# Designing a minibinder against a PRORP repeat region

The target is the pentacotripeptide-repeat region of a PRORP domain-containing protein from Polarella glacialis.

Target sequence: MDACIQSLRLETALSYFAEAKEQGAGIEANRITYQSLLGVMVQRGNYKAVWQLVDEMQNNGIHSSVALSILLRGISCRSQAAELNRIVQLLDASSKAETEEKPVMDEALFASLAEACLRCGSLDLLWERTRLYSSQNVLPKLSAPICGSMITLFGQARKMERIMLLWDMIAAQEVMPTSMTLGCMV

The site is mostly helical. It offers nonpolar side chains such as Phe17, Leu37, Val40 and Met41, polar ones such as Asn30, Thr33 and Tyr34, and the charged Arg44 and Glu56. The binder has 69 residues and meets this surface with two helices.

Starting binder: SMSTKEIKIIIAGILLIIIRILLKIIQEADEDEDDDDDEEEDEEADELLMIAMKLNRIANKLLKEAKNQ

A model of the two together, with the target as the first chain:
Amino acid sequence: MDACIQSLRLETALSYFAEAKEQGAGIEANRITYQSLLGVMVQRGNYKAVWQLVDEMQNNGIHSSVALSILLRGISCRSQAAELNRIVQLLDASSKAETEEKPVMDEALFASLAEACLRCGSLDLLWERTRLYSSQNVLPKLSAPICGSMITLFGQARKMERIMLLWDMIAAQEVMPTSMTLGCMV
Amino acid sequence: SMSTKEIKIIIAGILLIIIRILLKIIQEADEDEDDDDDEEEDEEADELLMIAMKLNRIANKLLKEAKNQ
């Protein structure tokens, strides 16, 4: 019984070896390995190791929006507001990097940030980031669930000016993406 | 015969495969064992994770050296 189980694990390991040899790509495999390590460390809650790994990635010039999303998705409760702020500082530092592969604020990354803020109750941080990205013309299209959550919570907090400004941002996105797609060649 | 650059890439690839295997073992252990876990099993998973980190540093060093050749 045990010998059969050990034989199956060996065959599995040989299959991974053959697959990795066929792919042969060192740089892309290295980025994926960092992302996998980070995911496991975040899932286990070992944030000392998380930040050590992040430092290693930066020292090796590895920047990844997937890694930032993994960090943000690991934020699950209000007690992690300090960790969330540190991830936002990392996001800002990564956007200032002078590399071709710096992370880009896309829909997936912004959604991860917004959902982490909502889970932590960090409404002021979410508002600050939304306004910042809007002013920089890099705010991605806001999903209906995120917009609904922001409007509801800002209404509960009596932040009516934020709701009005959010409405203007949403309206601008409906025009701006269409204008850029259809009329950018003028 | 193989060049030093080719040997470094092959060793790094083997290390990356071993890391993937270690991470699968850790993830499977976490899925099977919830709040009733023995603390010895958590220590073993943390040790495996630390080994995976060390192997990753070695692989990254080898790939960096191979690129510079």
């Amino acid at each position: 019984m045990d010998a059969c189980i050990q034989s199956l694990r060996l065959e599995t390991a040989l299959s991974y070896f053959a697959e990795a040899k066929e792919q042969g790509a060192g740089i892309e495999a290295n980025r994926i390995t960092y992302q996998s390590l980070l995911g496991v460390m975040v899932q286990r809650g070992n944030y000392k190791a998380v930040w050590q790994l992040v430092d290693e990635m930066q020292n090796n010039g590895i920047h990844s929006s997937v890694a930032l999303s993994i960090l943000l998705r690991g934020i699950s409760c209000r007690s992690q507001a300090a960790e969330l702020n540190r991830i936002v500082q990392l996001l800002d530092a990564s956007s200032k990097a002078e590399t071709e592969e710096k992370p880009v604020m896309d829909e997936a990354l912004f959604a991860s940030l917004a959902e982490a803020c909502l889970r932590c109750g960090s409404l002021d941080l979410l508002w600050e980031r939304t306004r910042l990205y809007s002013s920089q013309n890099v705010l991605p299209k806001l999903s209906a669930p995120i917009c609904g959550s922001m409007i509801t919570l800002f209404g509960q907090a009596r932040k009516m000016e934020r709701i009005m400004l959010l409405w203007d941002m949403i309206a601008a996105q409906e025009v701006m993406p269409t204008s850029m797609t259809l009329g950018c060649m003028v | 015969s193989m060049s030093t650059k080719e040997i470094k890439i092959i060793i790094a690839g083997i290390l990356l495969i071993i890391i993937r295997i270690l991470l699968k073992i850790i993830q499977e252990a976490d899925e099977d064992e919830d709040d009733d876990d023995d603390e010895e099993e958590d220590e073993e998973a943390d040790e495996l994770l630390m080994i995976a980190m060390k192997l990753n540093r070695i692989a990254n060093k080898l790939l960096k050296e191979a690129k510079n050749q």

Every structure and binding outcome here comes from computation, not experiment. Each round mutates the binder and compares it with the reference, the best design so far.

## Round 1: Leu49Phe

The prediction is that Leu49Phe weakens binding. Leu49, in helix 2, rests against target Met41. The variant has no reliable pose, so its contacts are unknown, but a rigid aromatic ring may be hard to fit here. Leucine stays.

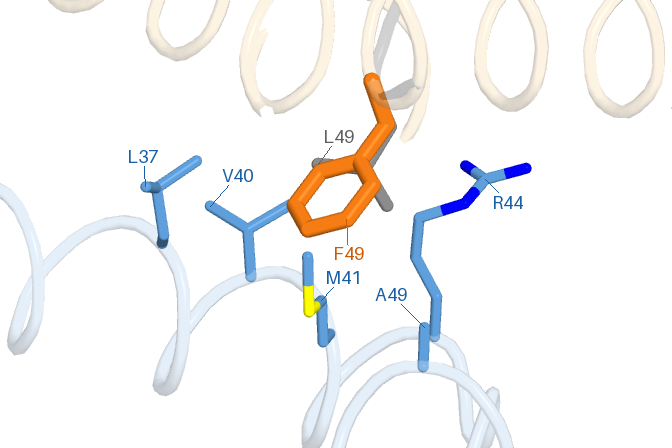
Leu49Phe overlaid on the earlier pose near target Val40 and Met41, with the old side chain gray, the new one orange and target residues blue. Each close-up shows one of several predicted models, with close polar atoms joined by dashes; the text counts only contacts that most of the models share.

## Round 2: Ile17Val

Predicted affinity for the Ile17Val variant stays about the same. In helix 1, isoleucine packs against target Tyr16 and Phe17, while the shorter valine only grazes Ala13. Binder Asn56 gains a hydrogen bond to target Tyr34, which may compensate. The reference is unchanged.

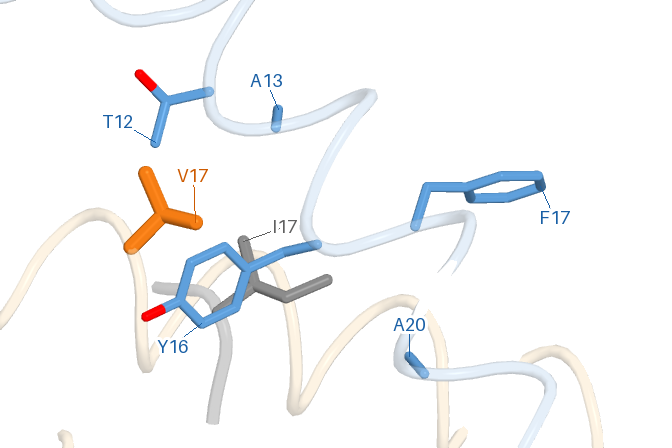
Ile17Val beside target Ala13, Tyr16 and Phe17.

## Round 3: Asp42Glu

Computationally, the binder carrying Asp42Glu binds comparably to the reference. Asp42, in helix 2, has a backbone hydrogen bond with target Arg44. Glutamate keeps the charge but hardly reaches that residue, suggesting that this bond is dispensable. Aspartate stays.

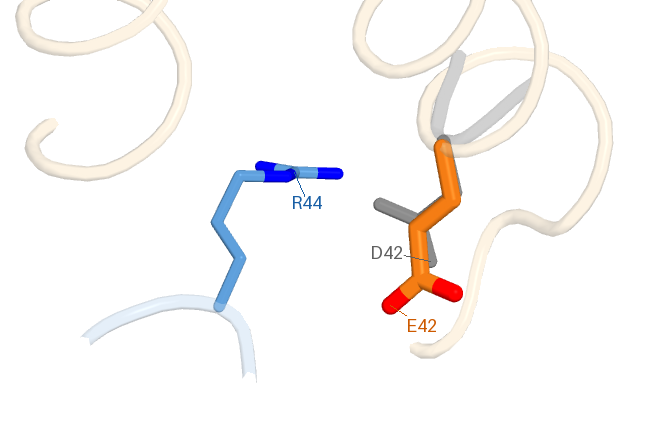
Asp42Glu near target Arg44, with the old binder overlaid on the new pose.

## Round 4: Arg57His

After Arg57His, the binder is expected to match the reference in affinity. Arg57, in helix 2, lies against target Glu56 and forms a salt bridge with it. Histidine keeps the packing and substitutes a hydrogen bond, apparently an adequate exchange, although binder Leu16 loses target Ala29. Arginine stays.

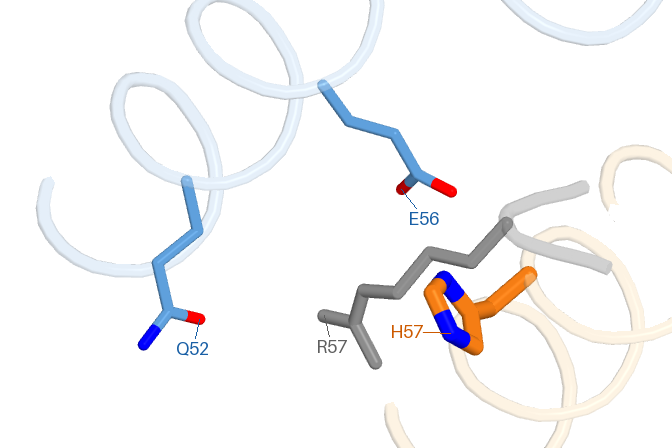
Arg57His beside target Gln52 and Glu56.

## Round 5: Arg57Glu

With Arg57Glu, the target is predicted to find the binder a looser partner. No trustworthy pose emerges. The mutation replaces the positive partner of target Glu56 with a negative charge, so repulsion is a likely cause, consistent with the tolerance for histidine. It is discarded.

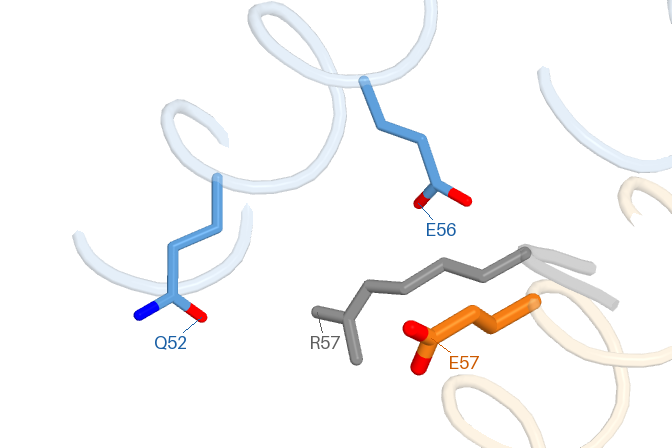
Arg57Glu with target Gln52 and Glu56.

## Round 6: Ile26Met + Leu49Ile

My guess from the modelling is that Ile26Met + Leu49Ile weakens binding. In the reference, Ile26 in helix 1 brushes target Val40 and Arg44, and Leu49 meets Met41. The variant cannot be placed with confidence. Isoleucine branches close to the backbone and may fit poorly at 49, but either mutation could be responsible. Neither is kept.

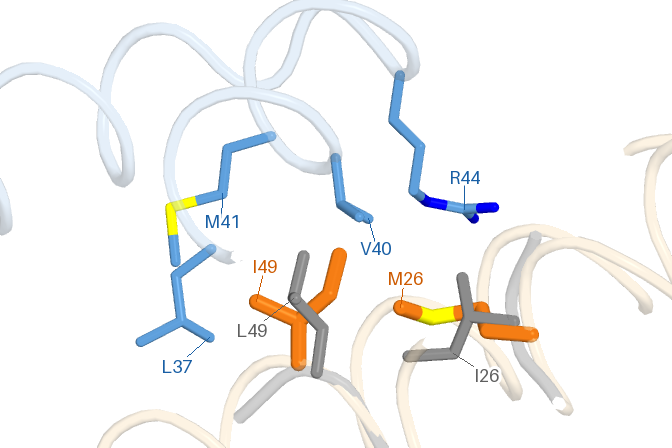
Ile26Met + Leu49Ile overlaid on the earlier pose near target Val40, Met41 and Arg44.

## Round 7: Arg20Leu + Gln27Ile

Predicted affinity for the Arg20Leu + Gln27Ile variant goes up. Both positions are in helix 1. Arg20 hardly touches target Ala29, whereas leucine packs against Ala13. Isoleucine at 27 keeps glutamine's contact with target Val40, and binder Met53 gains target Leu53. Nonpolar side chains plausibly suit these nonpolar neighbours, though the credit cannot be divided. This variant becomes the reference.

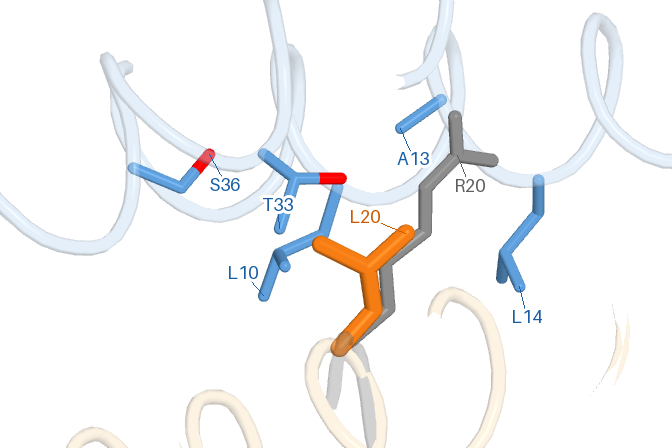
Arg20Leu near target Leu10, Ala13 and Thr33, with the old binder overlaid on the new pose.

## Round 8: Glu31Lys + Lys67Ala

In the computation, Glu31Lys + Lys67Ala binds about as well as the reference. Position 31, in helix 1, has no stable target contact with either charge. Alanine at 67, in helix 2, gives up lysine's packing against target Gln23, which suggests that contact is minor. Neither mutation is retained.

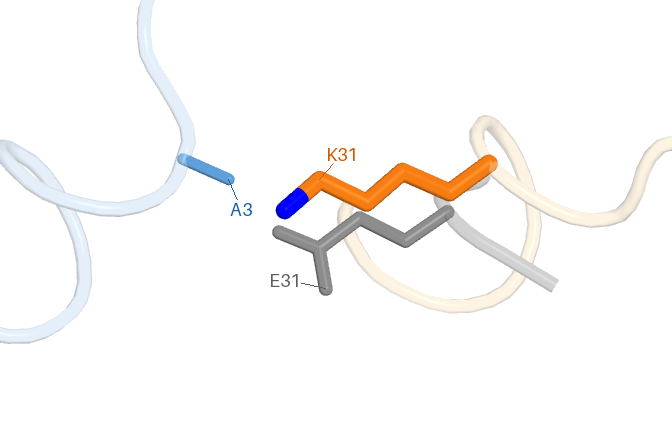
Glu31Lys with target Ala3.

## Round 9: Asn60Thr

After Asn60Thr, the binder is expected to gain affinity over the reference. This helix 2 position hydrogen-bonds to target Asn30 and Tyr34 both before and after, but its packing shifts from Tyr34 to the target's own Asn60. Binder Met53 also picks up target Gln52. Threonine offers a hydroxyl and a methyl group, so it may fit more snugly while preserving the polar links. It joins the reference.

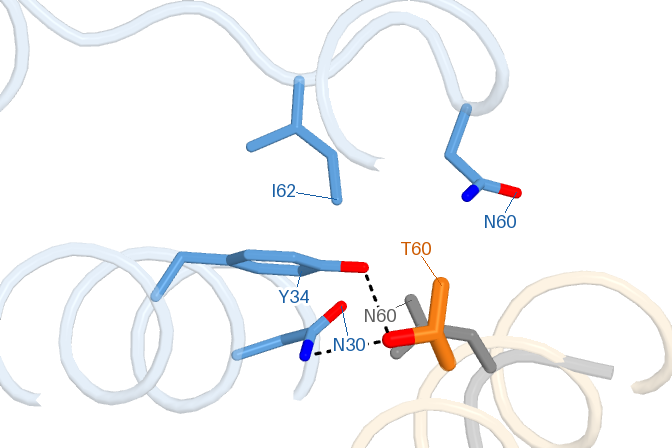
Asn60Thr among target Asn30, Tyr34, Asn60 and Ile62.

## Round 10: Ile19Val + Leu49Asn

With Ile19Val + Leu49Asn, the target is predicted to find an essentially unchanged partner. Valine, in helix 1, keeps target Leu37 but loses Thr33, and asparagine still lies against Met41.

Elsewhere, binder Leu20 gains target Thr33, and binder Asn56 gains hydrogen bonds to Asn30 and Thr33. Binder Met53 and Arg57 stop packing against target Gln52 and Glu56, respectively. Gains and losses may cancel, and the reference stands.

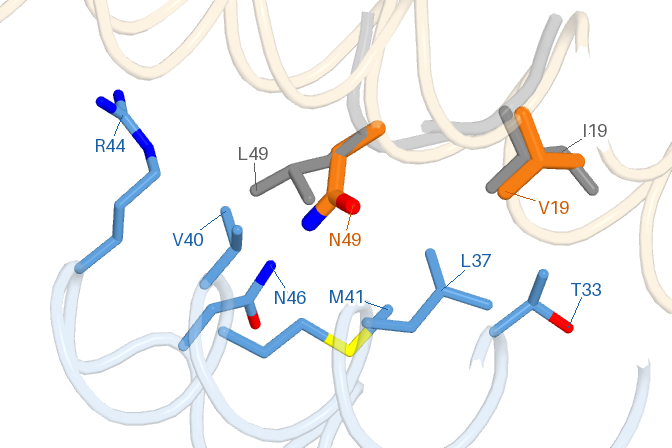
Ile19Val + Leu49Asn near target Thr33, Leu37 and Met41.

## Round 11: Gly13Tyr + Lys64Ser

The prediction is that Gly13Tyr + Lys64Ser leaves binding about unchanged. Gly13, in helix 1, only skims target Phe17. Tyrosine packs against target Ala20, Lys21 and Gly26 and hydrogen-bonds to the backbone of Ala20, Ala25 and Gly26. Serine, in helix 2, loses lysine's faint contact with target Asn59 and Asn60.

Binder Leu20 and Asn56 also gain target Thr33. The contacts do not explain why so many additions bring no benefit. The pair is dropped.

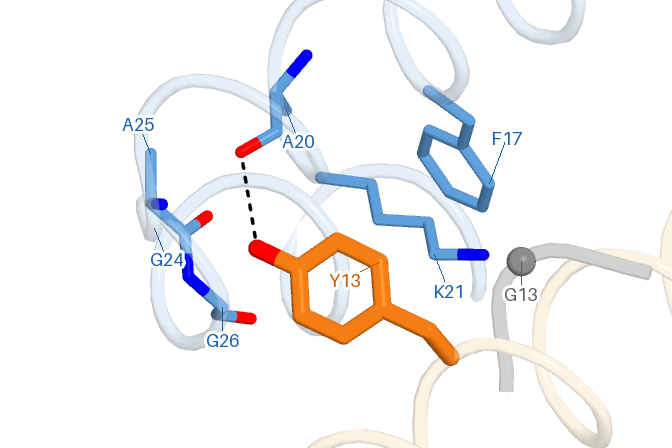
Gly13Tyr beside target Phe17, Ala20, Lys21, Ala25 and Gly26.

## Round 12: Ile19Val + Met53Val

Predicted affinity for the Ile19Val + Met53Val variant rises. This time Val19 keeps target Thr33 and loses Leu37. Met53, in helix 2, packs against target Met41, Gln52 and Leu53, while valine just brushes Leu37 and Met41.

Meanwhile, binder Ile9 gains target Glu22, Leu20 gains Thr33, and Asn56 hydrogen-bonds to Asn30. Smaller side chains may let the helices settle better. Ile19Val brings no gain alongside Leu49Asn, but neither valine is tested alone, so the credit belongs to the pair. Both enter the reference.

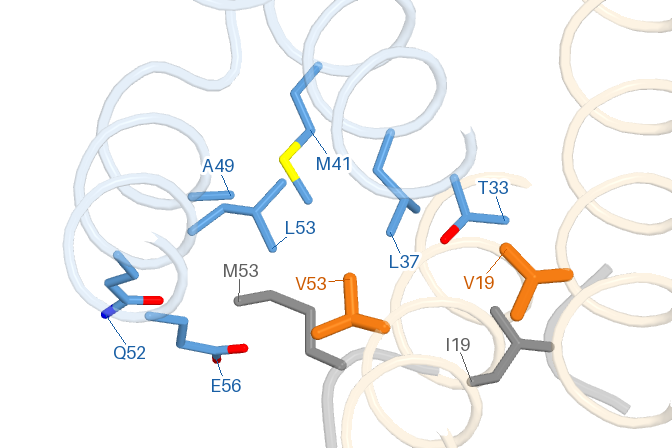
Ile19Val + Met53Val near target Thr33, Leu37, Met41 and Gln52.

## Round 13: Ile9Arg

Computationally, the binder carrying Ile9Arg binds comparably to the reference. Ile9, in helix 1, lies against Glu22 and Gln23 of the target. Arginine loses Glu22 but keeps Gln23 and hydrogen-bonds to it, seemingly an even trade on this polar patch. Isoleucine stays.

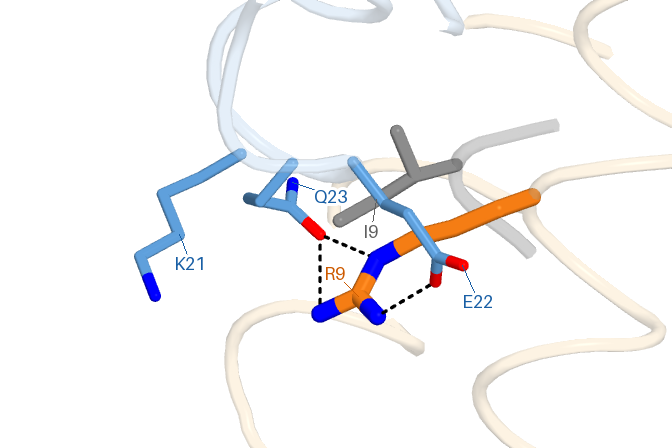
Ile9Arg beside target Lys21, Glu22 and Gln23.

## Round 14: Ile9Asn + Glu31Lys

After Ile9Asn + Glu31Lys, the binder is expected to show about the same affinity as the reference. Asparagine trades isoleucine's packing for a slight touch on target Gln23, and position 31 again has no lasting contact. Position 9 therefore seems permissive. Neither mutation is kept.

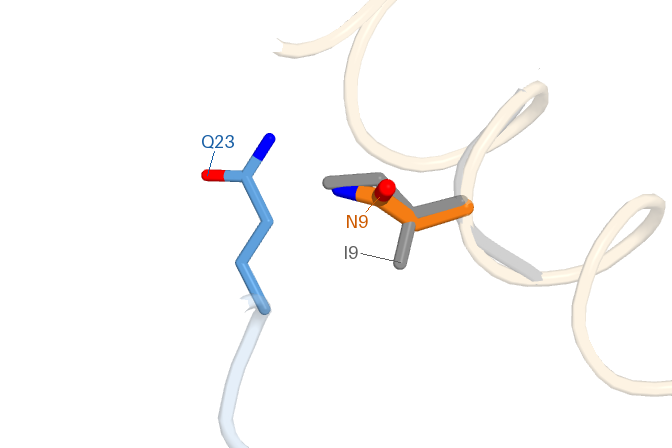
Ile9Asn near target Gln23, with the old binder overlaid on the new pose.

## Round 15: Asp46Glu

With Asp46Glu, the target is predicted to find the binder neither tighter nor looser. In helix 2, either acid forms a salt bridge with target Arg44. Glutamate adds a hydrogen bond to target Asn46, and binder Ile9 gains Lys21, but the shared charge probably matters more than the extra reach. Aspartate stays.

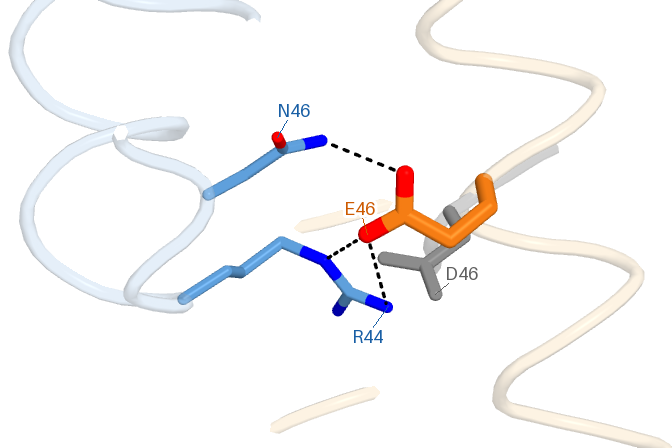
Asp46Glu beside target Arg44 and Asn46.

## Round 16: Leu49Met

My guess from the modelling is that Leu49Met leaves binding much as it is. Leucine and methionine both pack against target Val40 and Met41. Flexible methionine can presumably adapt to this space in a way phenylalanine cannot. The reference keeps leucine.

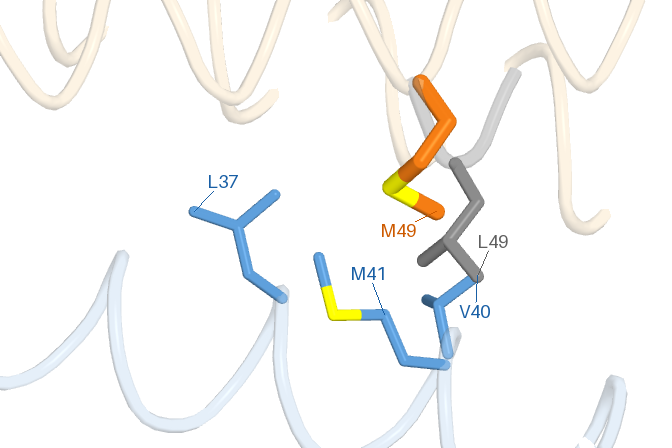
Leu49Met beside target Leu37, Val40 and Met41.

## Round 17: Ile10Ala

Predicted affinity for the Ile10Ala variant holds steady. Both side chains, in helix 1, only graze target Phe17, so trimming probably removes little of value. Binder Ile9 gains target Ala20. The mutation is not carried forward.

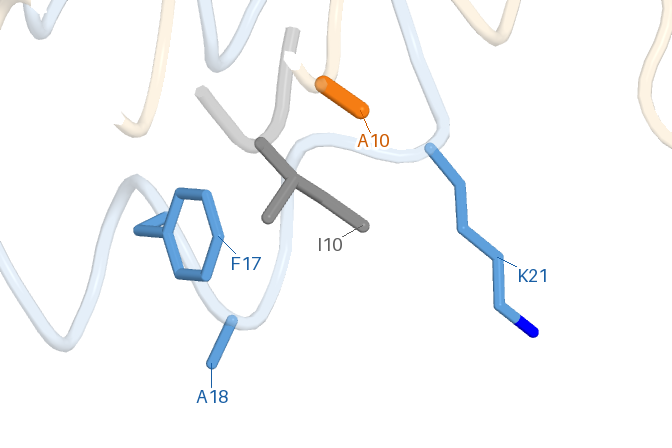
Ile10Ala near target Phe17, Ala18 and Lys21.

## Round 18: Leu63Gln

Computationally, the binder carrying Leu63Gln compares unfavourably with the reference. Leu63, in helix 2, packs against target Gly26 and Asn30 and has a backbone hydrogen bond with Gln23. Glutamine keeps Asn30 and hydrogen-bonds to it, but loses Gly26 and Gln23.

Binder Ile9 also loses target Glu22 and Gln23, and Val19 loses Thr33. Leucine's nonpolar packing may thus help seat both helices, and it stays.

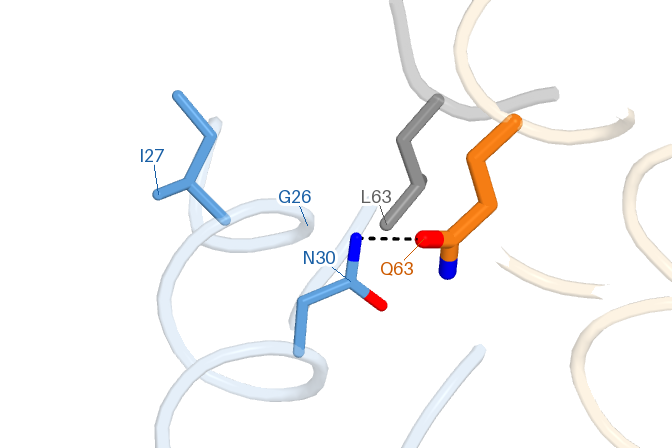
Leu63Gln beside target Gly26, Ile27 and Asn30.

## What the target wants from a binder

The best design comes from round 12 and carries Ile19Val + Arg20Leu + Gln27Ile + Met53Val + Asn60Thr. It is predicted to bind far better than the starting binder, with a confidently modelled interface.

Final binder: SMSTKEIKIIIAGILLIIVLILLKIIIEADEDEDDDDDEEEDEEADELLMIAVKLNRIATKLLKEAKNQ

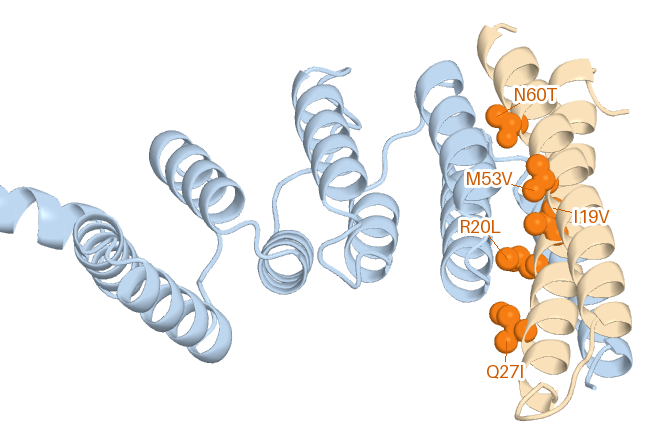
The final complex, with the target pale blue, the binder pale orange and side chains that differ from the start as orange spheres.

The predictions favour an aliphatic face on helix 1. Binder Leu16, Val19 and Leu20 gather around target Thr33, while Leu23 and Ile27 meet Val40. In helix 2, they favour leucine or methionine at 49 against target Val40 and Met41, and leucine at 63 against Gly26 and Asn30. Asparagine is also tolerated at 49 in one pairing, and small valines at 19 and 53 do well together.

Polar partners complete the modelled interface. Binder Asn56 hydrogen-bonds to target Asn30 and Thr33, and Thr60 to Asn30 and Tyr34. Binder Asp30, Asp42 and Asp46 form salt bridges with target Arg44, while position 57 suits arginine or histidine opposite Glu56. Positions 16, 23, 30 and 56 are never mutated, so their roles are inferred from contacts alone.

The predictions argue against phenylalanine at 49, glutamate at 57, glutamine at 63 and the Ile26Met + Leu49Ile pair. Positions 9, 10, 31 and 67 appear forgiving, and extra contacts alone do not ensure higher predicted affinity.